User: What surface does this minibinder cover on its target, bacterial dihydrofolate reductase?

Target sequence: MITIIVAIDRNNGIGYNNRLLAHIPGDLRRFREITMGHCLIMGKNTWESLPNRPLAGRKNIVLTDDERDYFSGAERALSIDEALGLCDPGREIFIMGGGSVYRQFLPKADRLMVTHIHREYQADTFFPKIDPKEWYVSEQEDFFSEDPSELSFSYTTYLRRR

Starting binder: SDEELDREGREPLNRIQDVQDELQFGLMPPSVDQELVYRILAAMAKAGIAAVKRKFGGPAAEKLIREYEAALKSLQAAAERAKARKEARERRQ

Backbone model:
Amino acid sequence: MITIIVAIDRNNGIGYNNRLLAHIPGDLRRFREITMGHCLIMGKNTWESLPNRPLAGRKNIVLTDDERDYFSGAERALSIDEALGLCDPGREIFIMGGGSVYRQFLPKADRLMVTHIHREYQADTFFPKIDPKEWYVSEQEDFFSEDPSELSFSYTTYLRRR
Amino acid sequence: SDEELDREGREPLNRIQDVQDELQFGLMPPSVDQELVYRILAAMAKAGIAAVKRKFGGPAAEKLIREYEAALKSLQAAAERAKARKEARERRQ
């Protein structure tokens, strides 16, 4: 199973200047619990944005087009098929960005685990449109705050329509 | 009881791992000595193993101890990598 895991704002923004748009309480623990023991596929820029790498307890795979790249603690993949082939058959595959990697994997993904941040931020990196003809909501959990200084967000799982 | 094991064993491990996540995703100030924090977390994991072994038994406690041991190994490796990064910076200066 190939799952894209991503947080996006109202305009599908995912990042600005190589940083996440917002910090959501409990989101890192949720990410760890979902992905632990599985494979993570990410782009070179995402890998380099992590001050401490690899992400513990998961097989880290870094997609790049540069044969000279070396990623200490991770597997290097030069293609989507190579990246998928590096994952053990019994493990799930999680795609954690960035924007180019999301675009490349979206056609192959079975599931989208999306954090919808109900605010608009300045962004320079975006997630592709989630087409309702291709994807349907299987689960959603909303976190709305009456305090305007606190973020409202939703955890939404999309499955591919057949 | 399962509630005591969660409170006294599982939650402390969760807190250790939350701090490790914050380091890994760059949510701590740049002035933080990352090697030191990883070694403190490793010491906390060792203490957690001892505490669970002293008070609890059975399959749930044994599974939790294995999770602590995996976390400890990961924290020790992270501490060594943080040490190597610090030494590499010093050689470039």

Reply: It covers a target helix carrying Leu28, Arg29, Phe31 and Arg32, and the loop from Leu50 to Arg58, a surface mixing hydrophobic side chains with positive charges. All structures and effects here are model predictions, untested by experiment.

User: Starting with that design as the reference, is there any binding benefit from Gln17→Asp?

Reply: None. It's a large predicted liability. In the binder's first helix, Gln17 lies against target Arg32 and makes a backbone hydrogen bond with it. With Asp, no reliable complex emerges. A negative charge looks suitable beside arginine, but the shorter side chain may lack the reach.

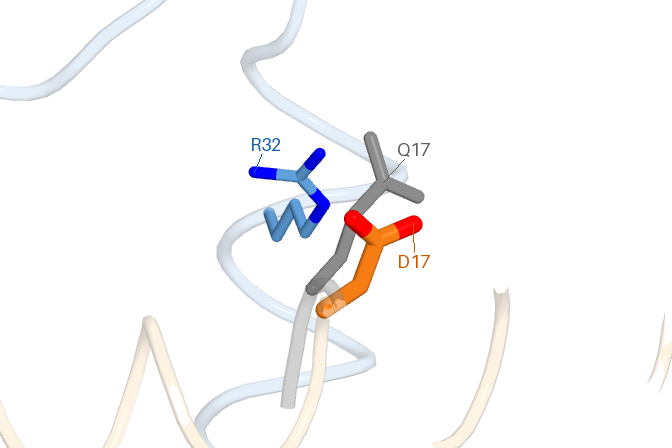
Gln17→Asp near target Arg32, with the old side chain gray, the new one orange and target residues blue. Dashes in these pictures mark polar contacts in a single prediction; the description keeps to bonds found in a majority of the models.

User: Could Gln24→Ser cost the binder some of its grip?

Reply: No, the predicted grip tightens greatly. Gln24, also in the first helix, rests on target Asn52 and Leu55 and hydrogen-bonds to the backbone of Pro54. Ser only grazes that loop, so a smaller residue perhaps lets the surfaces settle together. This becomes the reference.

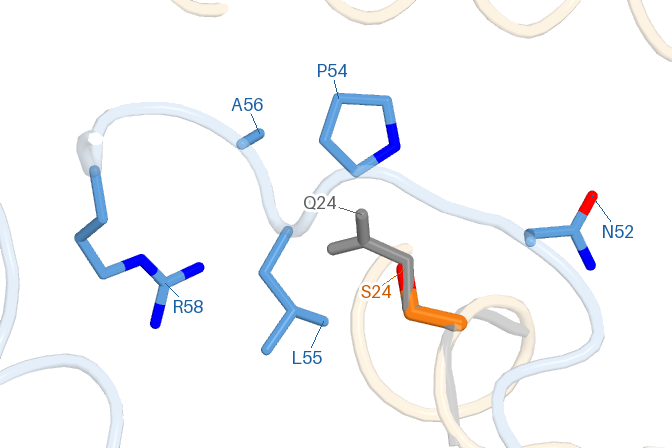
Gln24→Ser with target Asn52, Pro54, Leu55, Ala56 and Arg58.

User: If you tried Gln34→Asp, what outcome would you anticipate?

Reply: A predicted improvement. Both side chains hydrogen-bond from the second helix to target Asn52, and the charged Asp may be the better acceptor. Binder Asp21 gains packing on target Arg32, as does binder Arg81 on target Pro54, while binder Asn14 and Tyr38 lose hydrogen bonds. The swap joins the reference.

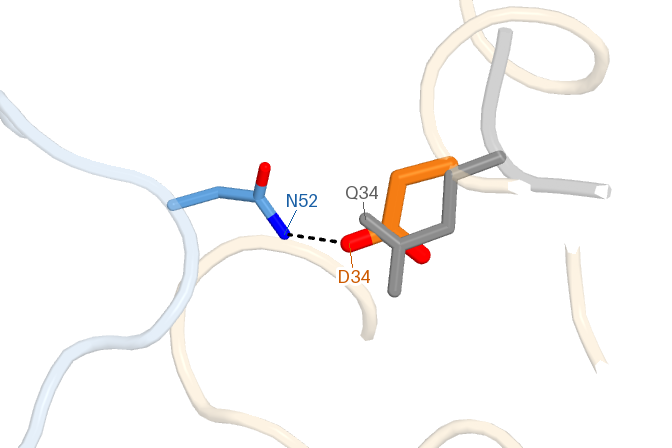
Gln34→Asp beside target Asn52.

User: Does binding gain from Gln17→Asn + Asp21→Pro?

Reply: No, the pair is a severe predicted liability. In the reference, binder Gln17 and Asp21 both engage target Arg32, Asp21 through a salt bridge, and Asp21 also touches target Leu28. The variant has no dependable binding mode. Proline removes the charge and may distort the helix, but Asn could share the blame.

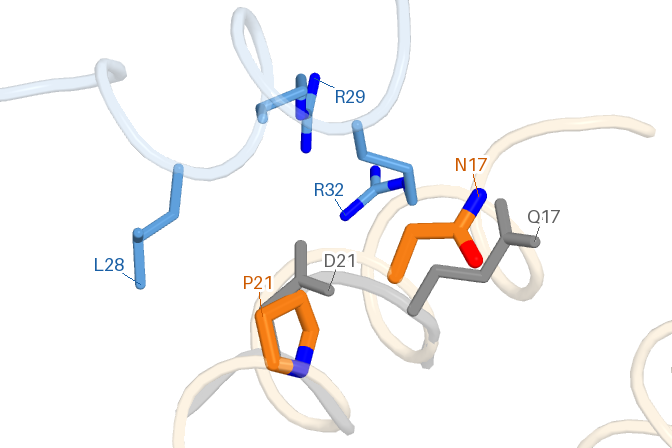
Gln17→Asn + Asp21→Pro, laid onto the earlier design's pose, with target Leu28, Arg29 and Arg32.

User: Could Arg7→Glu + Ser24→Ile loosen the grip?

Reply: Yes, the predicted grip loosens sharply, and the binder can't be placed with confidence. Its Arg7, early in the first helix, has no lasting target contact, whereas its Ser24 skims the target loop. Branched Ile may crowd that loop, though this step doesn't separate the swaps.

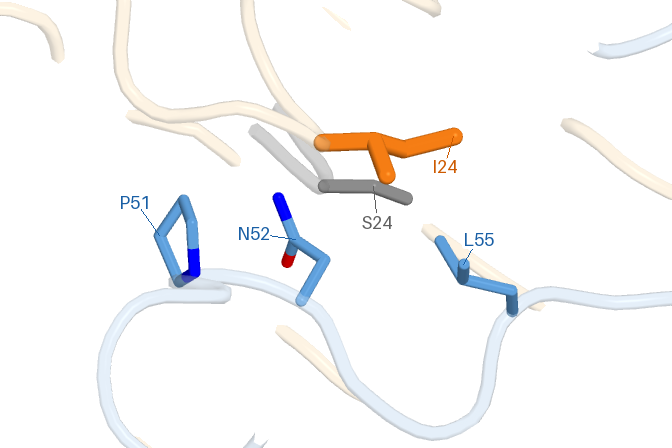
Ser24→Ile with target Pro51, Asn52 and Leu55.

User: What would you expect from Asn14→Thr + Ala51→Leu?

Reply: Essentially no predicted change. In the first helix, Thr14 leans on target Arg29 as Asn did, and position 51 in the second helix makes no consistent contact either way. Binder Glu11 loses its salt bridge to Arg29, which suggests that link is dispensable. The reference stays.

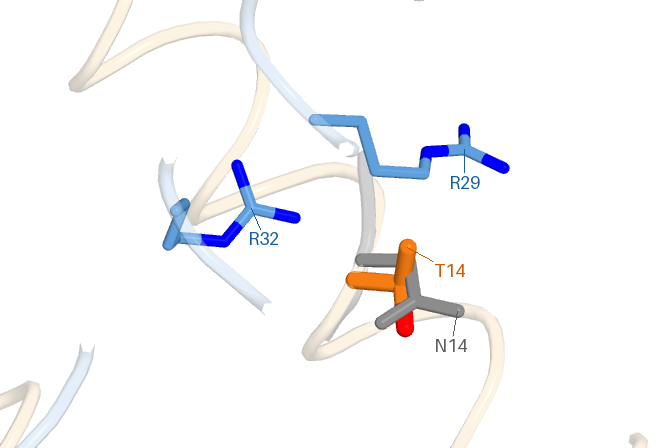
Asn14→Thr near target Arg29 and Arg32.

User: Any binding benefit from Glu3→Ala?

Reply: No predicted benefit, no harm. At the start of the binder's first helix, neither side chain holds a contact with the target, so this charge seems to matter little. The swap isn't kept.

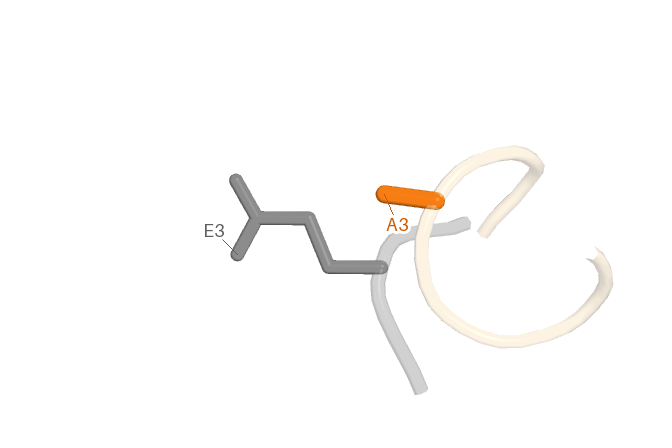
Glu3→Ala, with no target residue close enough to be drawn.

User: Could Ala60→Asp + Ser74→Tyr cost some grip?

Reply: No, the modelled grip tightens. Both sit in the third helix, where position 60 makes no regular target contact before or after. Ser74 only brushes target Ala56, but Tyr rests against it and hydrogen-bonds to the backbone of target Pro54, while binder Arg81 stops packing on that proline. Tyrosine's reach is the likelier cause, though it isn't tried alone. Both swaps enter the reference.

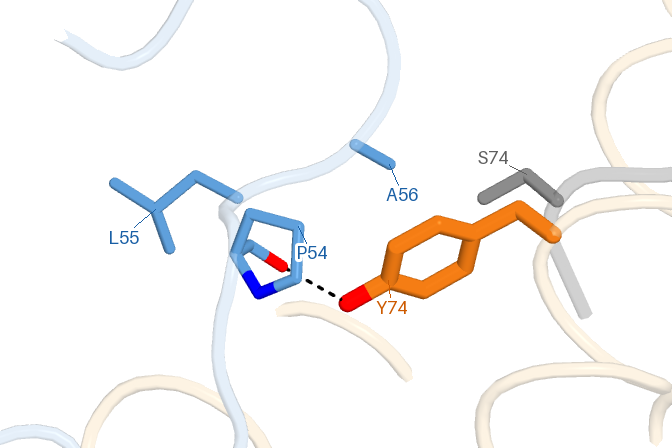
Ser74→Tyr with target Pro54, Leu55 and Ala56.

User: What outcome would you anticipate for Asp21→Trp?

Reply: A steep predicted decline. Binder Asp21 sits against target Leu28 and pairs with the charge of Arg32. Trp can't form that salt bridge and is probably too bulky, and no convincing complex remains. The reference is unchanged.

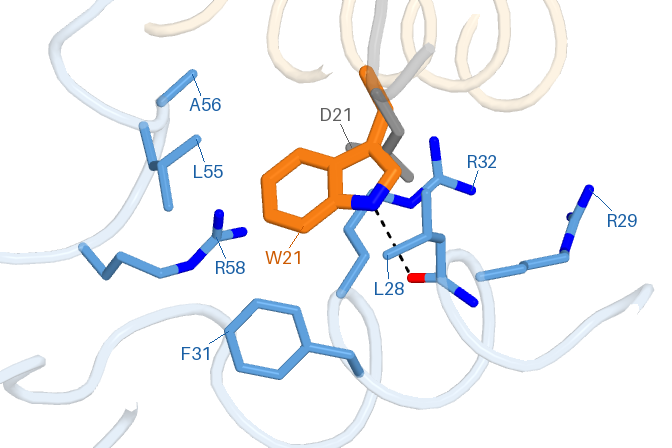
Asp21→Trp with target Leu28, Arg29, Phe31, Arg32, Leu55, Ala56 and Arg58.

User: Is there any benefit from Asp18→Arg + Tyr38→Glu?

Reply: None. They're a major predicted liability, leaving no trustworthy docking. Asp18, in the first helix, forms salt bridges with target Arg29 and Arg32, so Arg there would plausibly be repelled. Glu38, in the second helix, also removes the ring that lies on target Asn52. Either swap could be responsible.

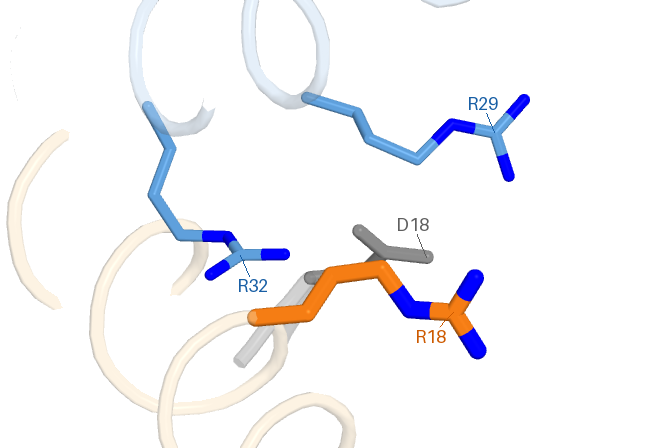
Asp18→Arg near target Arg29 and Arg32.

User: Could Asp21→Glu + Ser24→Ala weaken the hold?

Reply: Yes, the predicted hold weakens. Glu21 still touches target Leu28 and Arg32, but its salt bridge moves from Arg32 to Arg58. Ala24 grazes the loop as Ser does. Binder Gln17 trades its backbone hydrogen bond with Arg32 for another kind, binder Gln20 meets target Ala56, and binder Asn14 leaves Arg29. The longer acid may upset the arrangement, though the missing serine hydroxyl could also matter. Neither swap is kept.

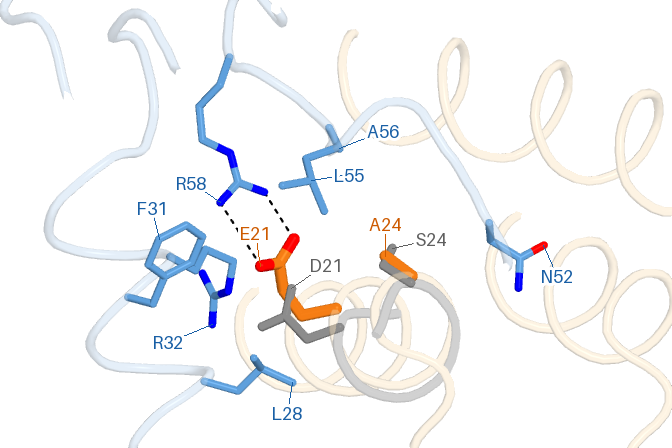
Asp21→Glu + Ser24→Ala with target Leu28, Phe31, Arg32, Asn52, Leu55, Ala56 and Arg58.

User: If you tried Phe25→Asp, what would you expect?

Reply: A large decline in predicted binding. From the first helix, Phe25 nestles among target Leu28, Phe31, Leu50, Leu55 and Met96. With Asp, the binder finds no settled position, presumably because a small charged group can't fill that hydrophobic pocket and is costly to bury.

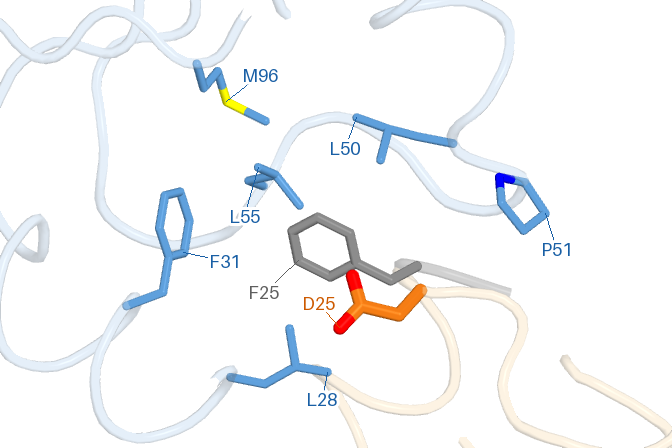
Phe25→Asp, laid onto the earlier design's pose, with target Leu28, Phe31, Leu50, Pro51, Leu55 and Met96.

User: Any binding benefit from Ser24→Lys?

Reply: None. It's a heavy predicted liability. The light touch of Ser on the target loop gives way to an uncertain complex. Length alone may not explain it, since the starting Gln is accommodated. Lys also brings a positive charge to a loop bearing Arg53 and Arg58.

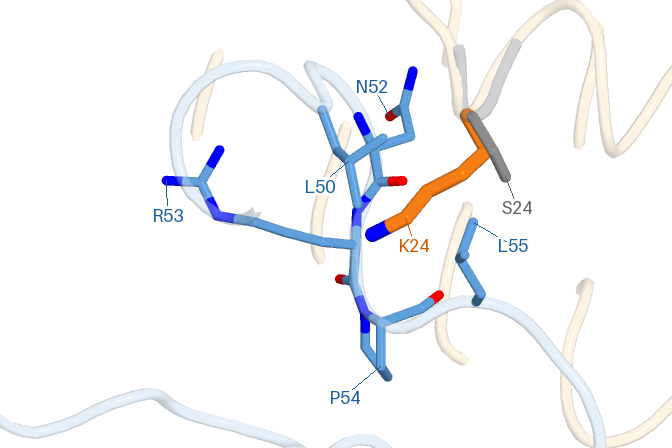
Ser24→Lys, laid onto the earlier design's pose, with target Leu50, Asn52, Arg53, Pro54 and Leu55.

User: Could Asn14→Phe cost the binder some grip?

Reply: Yes, the computed grip loosens. Asn sits against target Arg29, whereas Phe only glances off Arg29 and Arg32. Binder Leu27 also loses contact with target His23. Since Thr is tolerated here, the spot seems to suit compact polar residues better than a large ring. The reference keeps Asn.

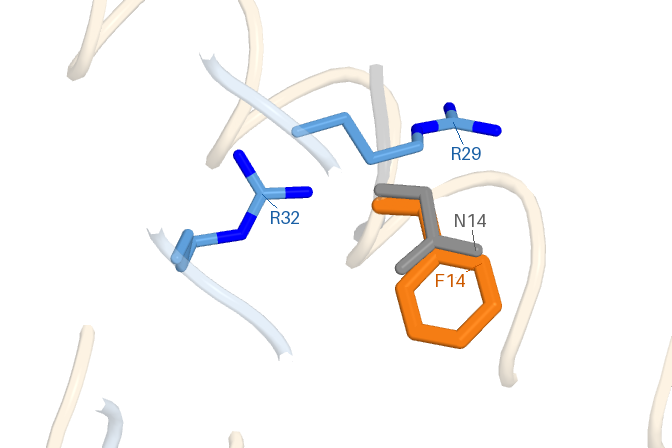
Asn14→Phe near target Arg29 and Arg32.

User: What would you anticipate from Gln17→Phe + Leu23→Ala?

Reply: A marked predicted decline. Phe17 still lies on target Arg32, but the backbone hydrogen bond is gone. Ala23, in the same helix, loses the backbone hydrogen bond that Leu23 makes with target Asn52. Binder Tyr38 gains a hydrogen bond to Asn52, and binder Asn14 slips off target Arg29. The lost bonds may explain the drop, but neither swap can be singled out.

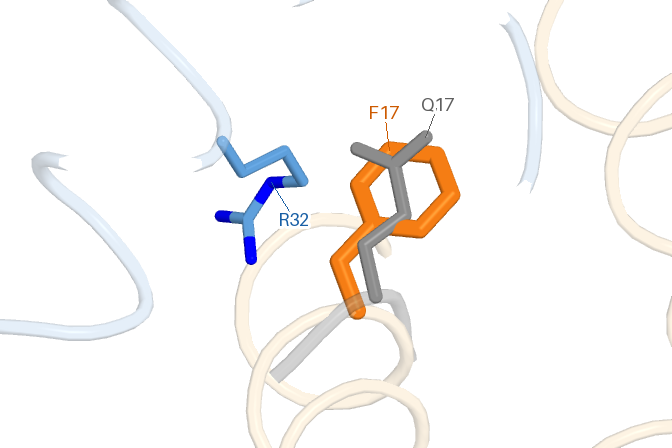
Gln17→Phe beside target Arg32.

User: Which design comes out best overall?

Reply: The one carrying Gln24→Ser + Gln34→Asp + Ala60→Asp + Ser74→Tyr. It is predicted to bind far better than the start, with a confidently modelled interface.

Final binder: SDEELDREGREPLNRIQDVQDELSFGLMPPSVDDELVYRILAAMAKAGIAAVKRKFGGPDAEKLIREYEAALKYLQAAAERAKARKEARERRQ

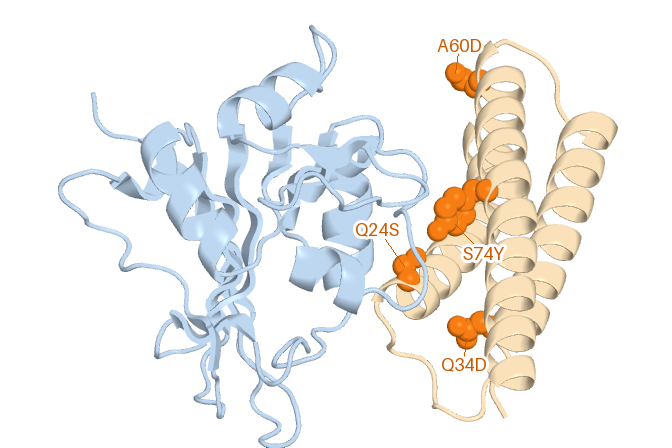
The final complex, with the target pale blue, the binder pale orange and side chains that differ from the start as orange spheres.

User: So what does this target want from a binder?

Reply: The predictions favor a hydrophobic anchor with polar contacts around it. Binder Phe25 fills the pocket, with Leu27 alongside on target His23 and Leu28. Facing target Arg29 and Arg32, they favor short acids at binder positions 18 and 21, glutamine at 17 and a compact polar residue at 14.

Along the target loop, they favor a small serine at binder position 24, aspartate at 34 and probably tyrosine at 74. Binder Leu23, Tyr38 and Arg85 also engage target Asn52, and binder Arg81 bonds to the backbone of target Arg53.

They disfavor aspartate at 17 or 25, large rings at 14 or 21, and lysine at 24. Arginine at 18, proline at 21 and isoleucine at 24 also look risky, though each appears only alongside another swap.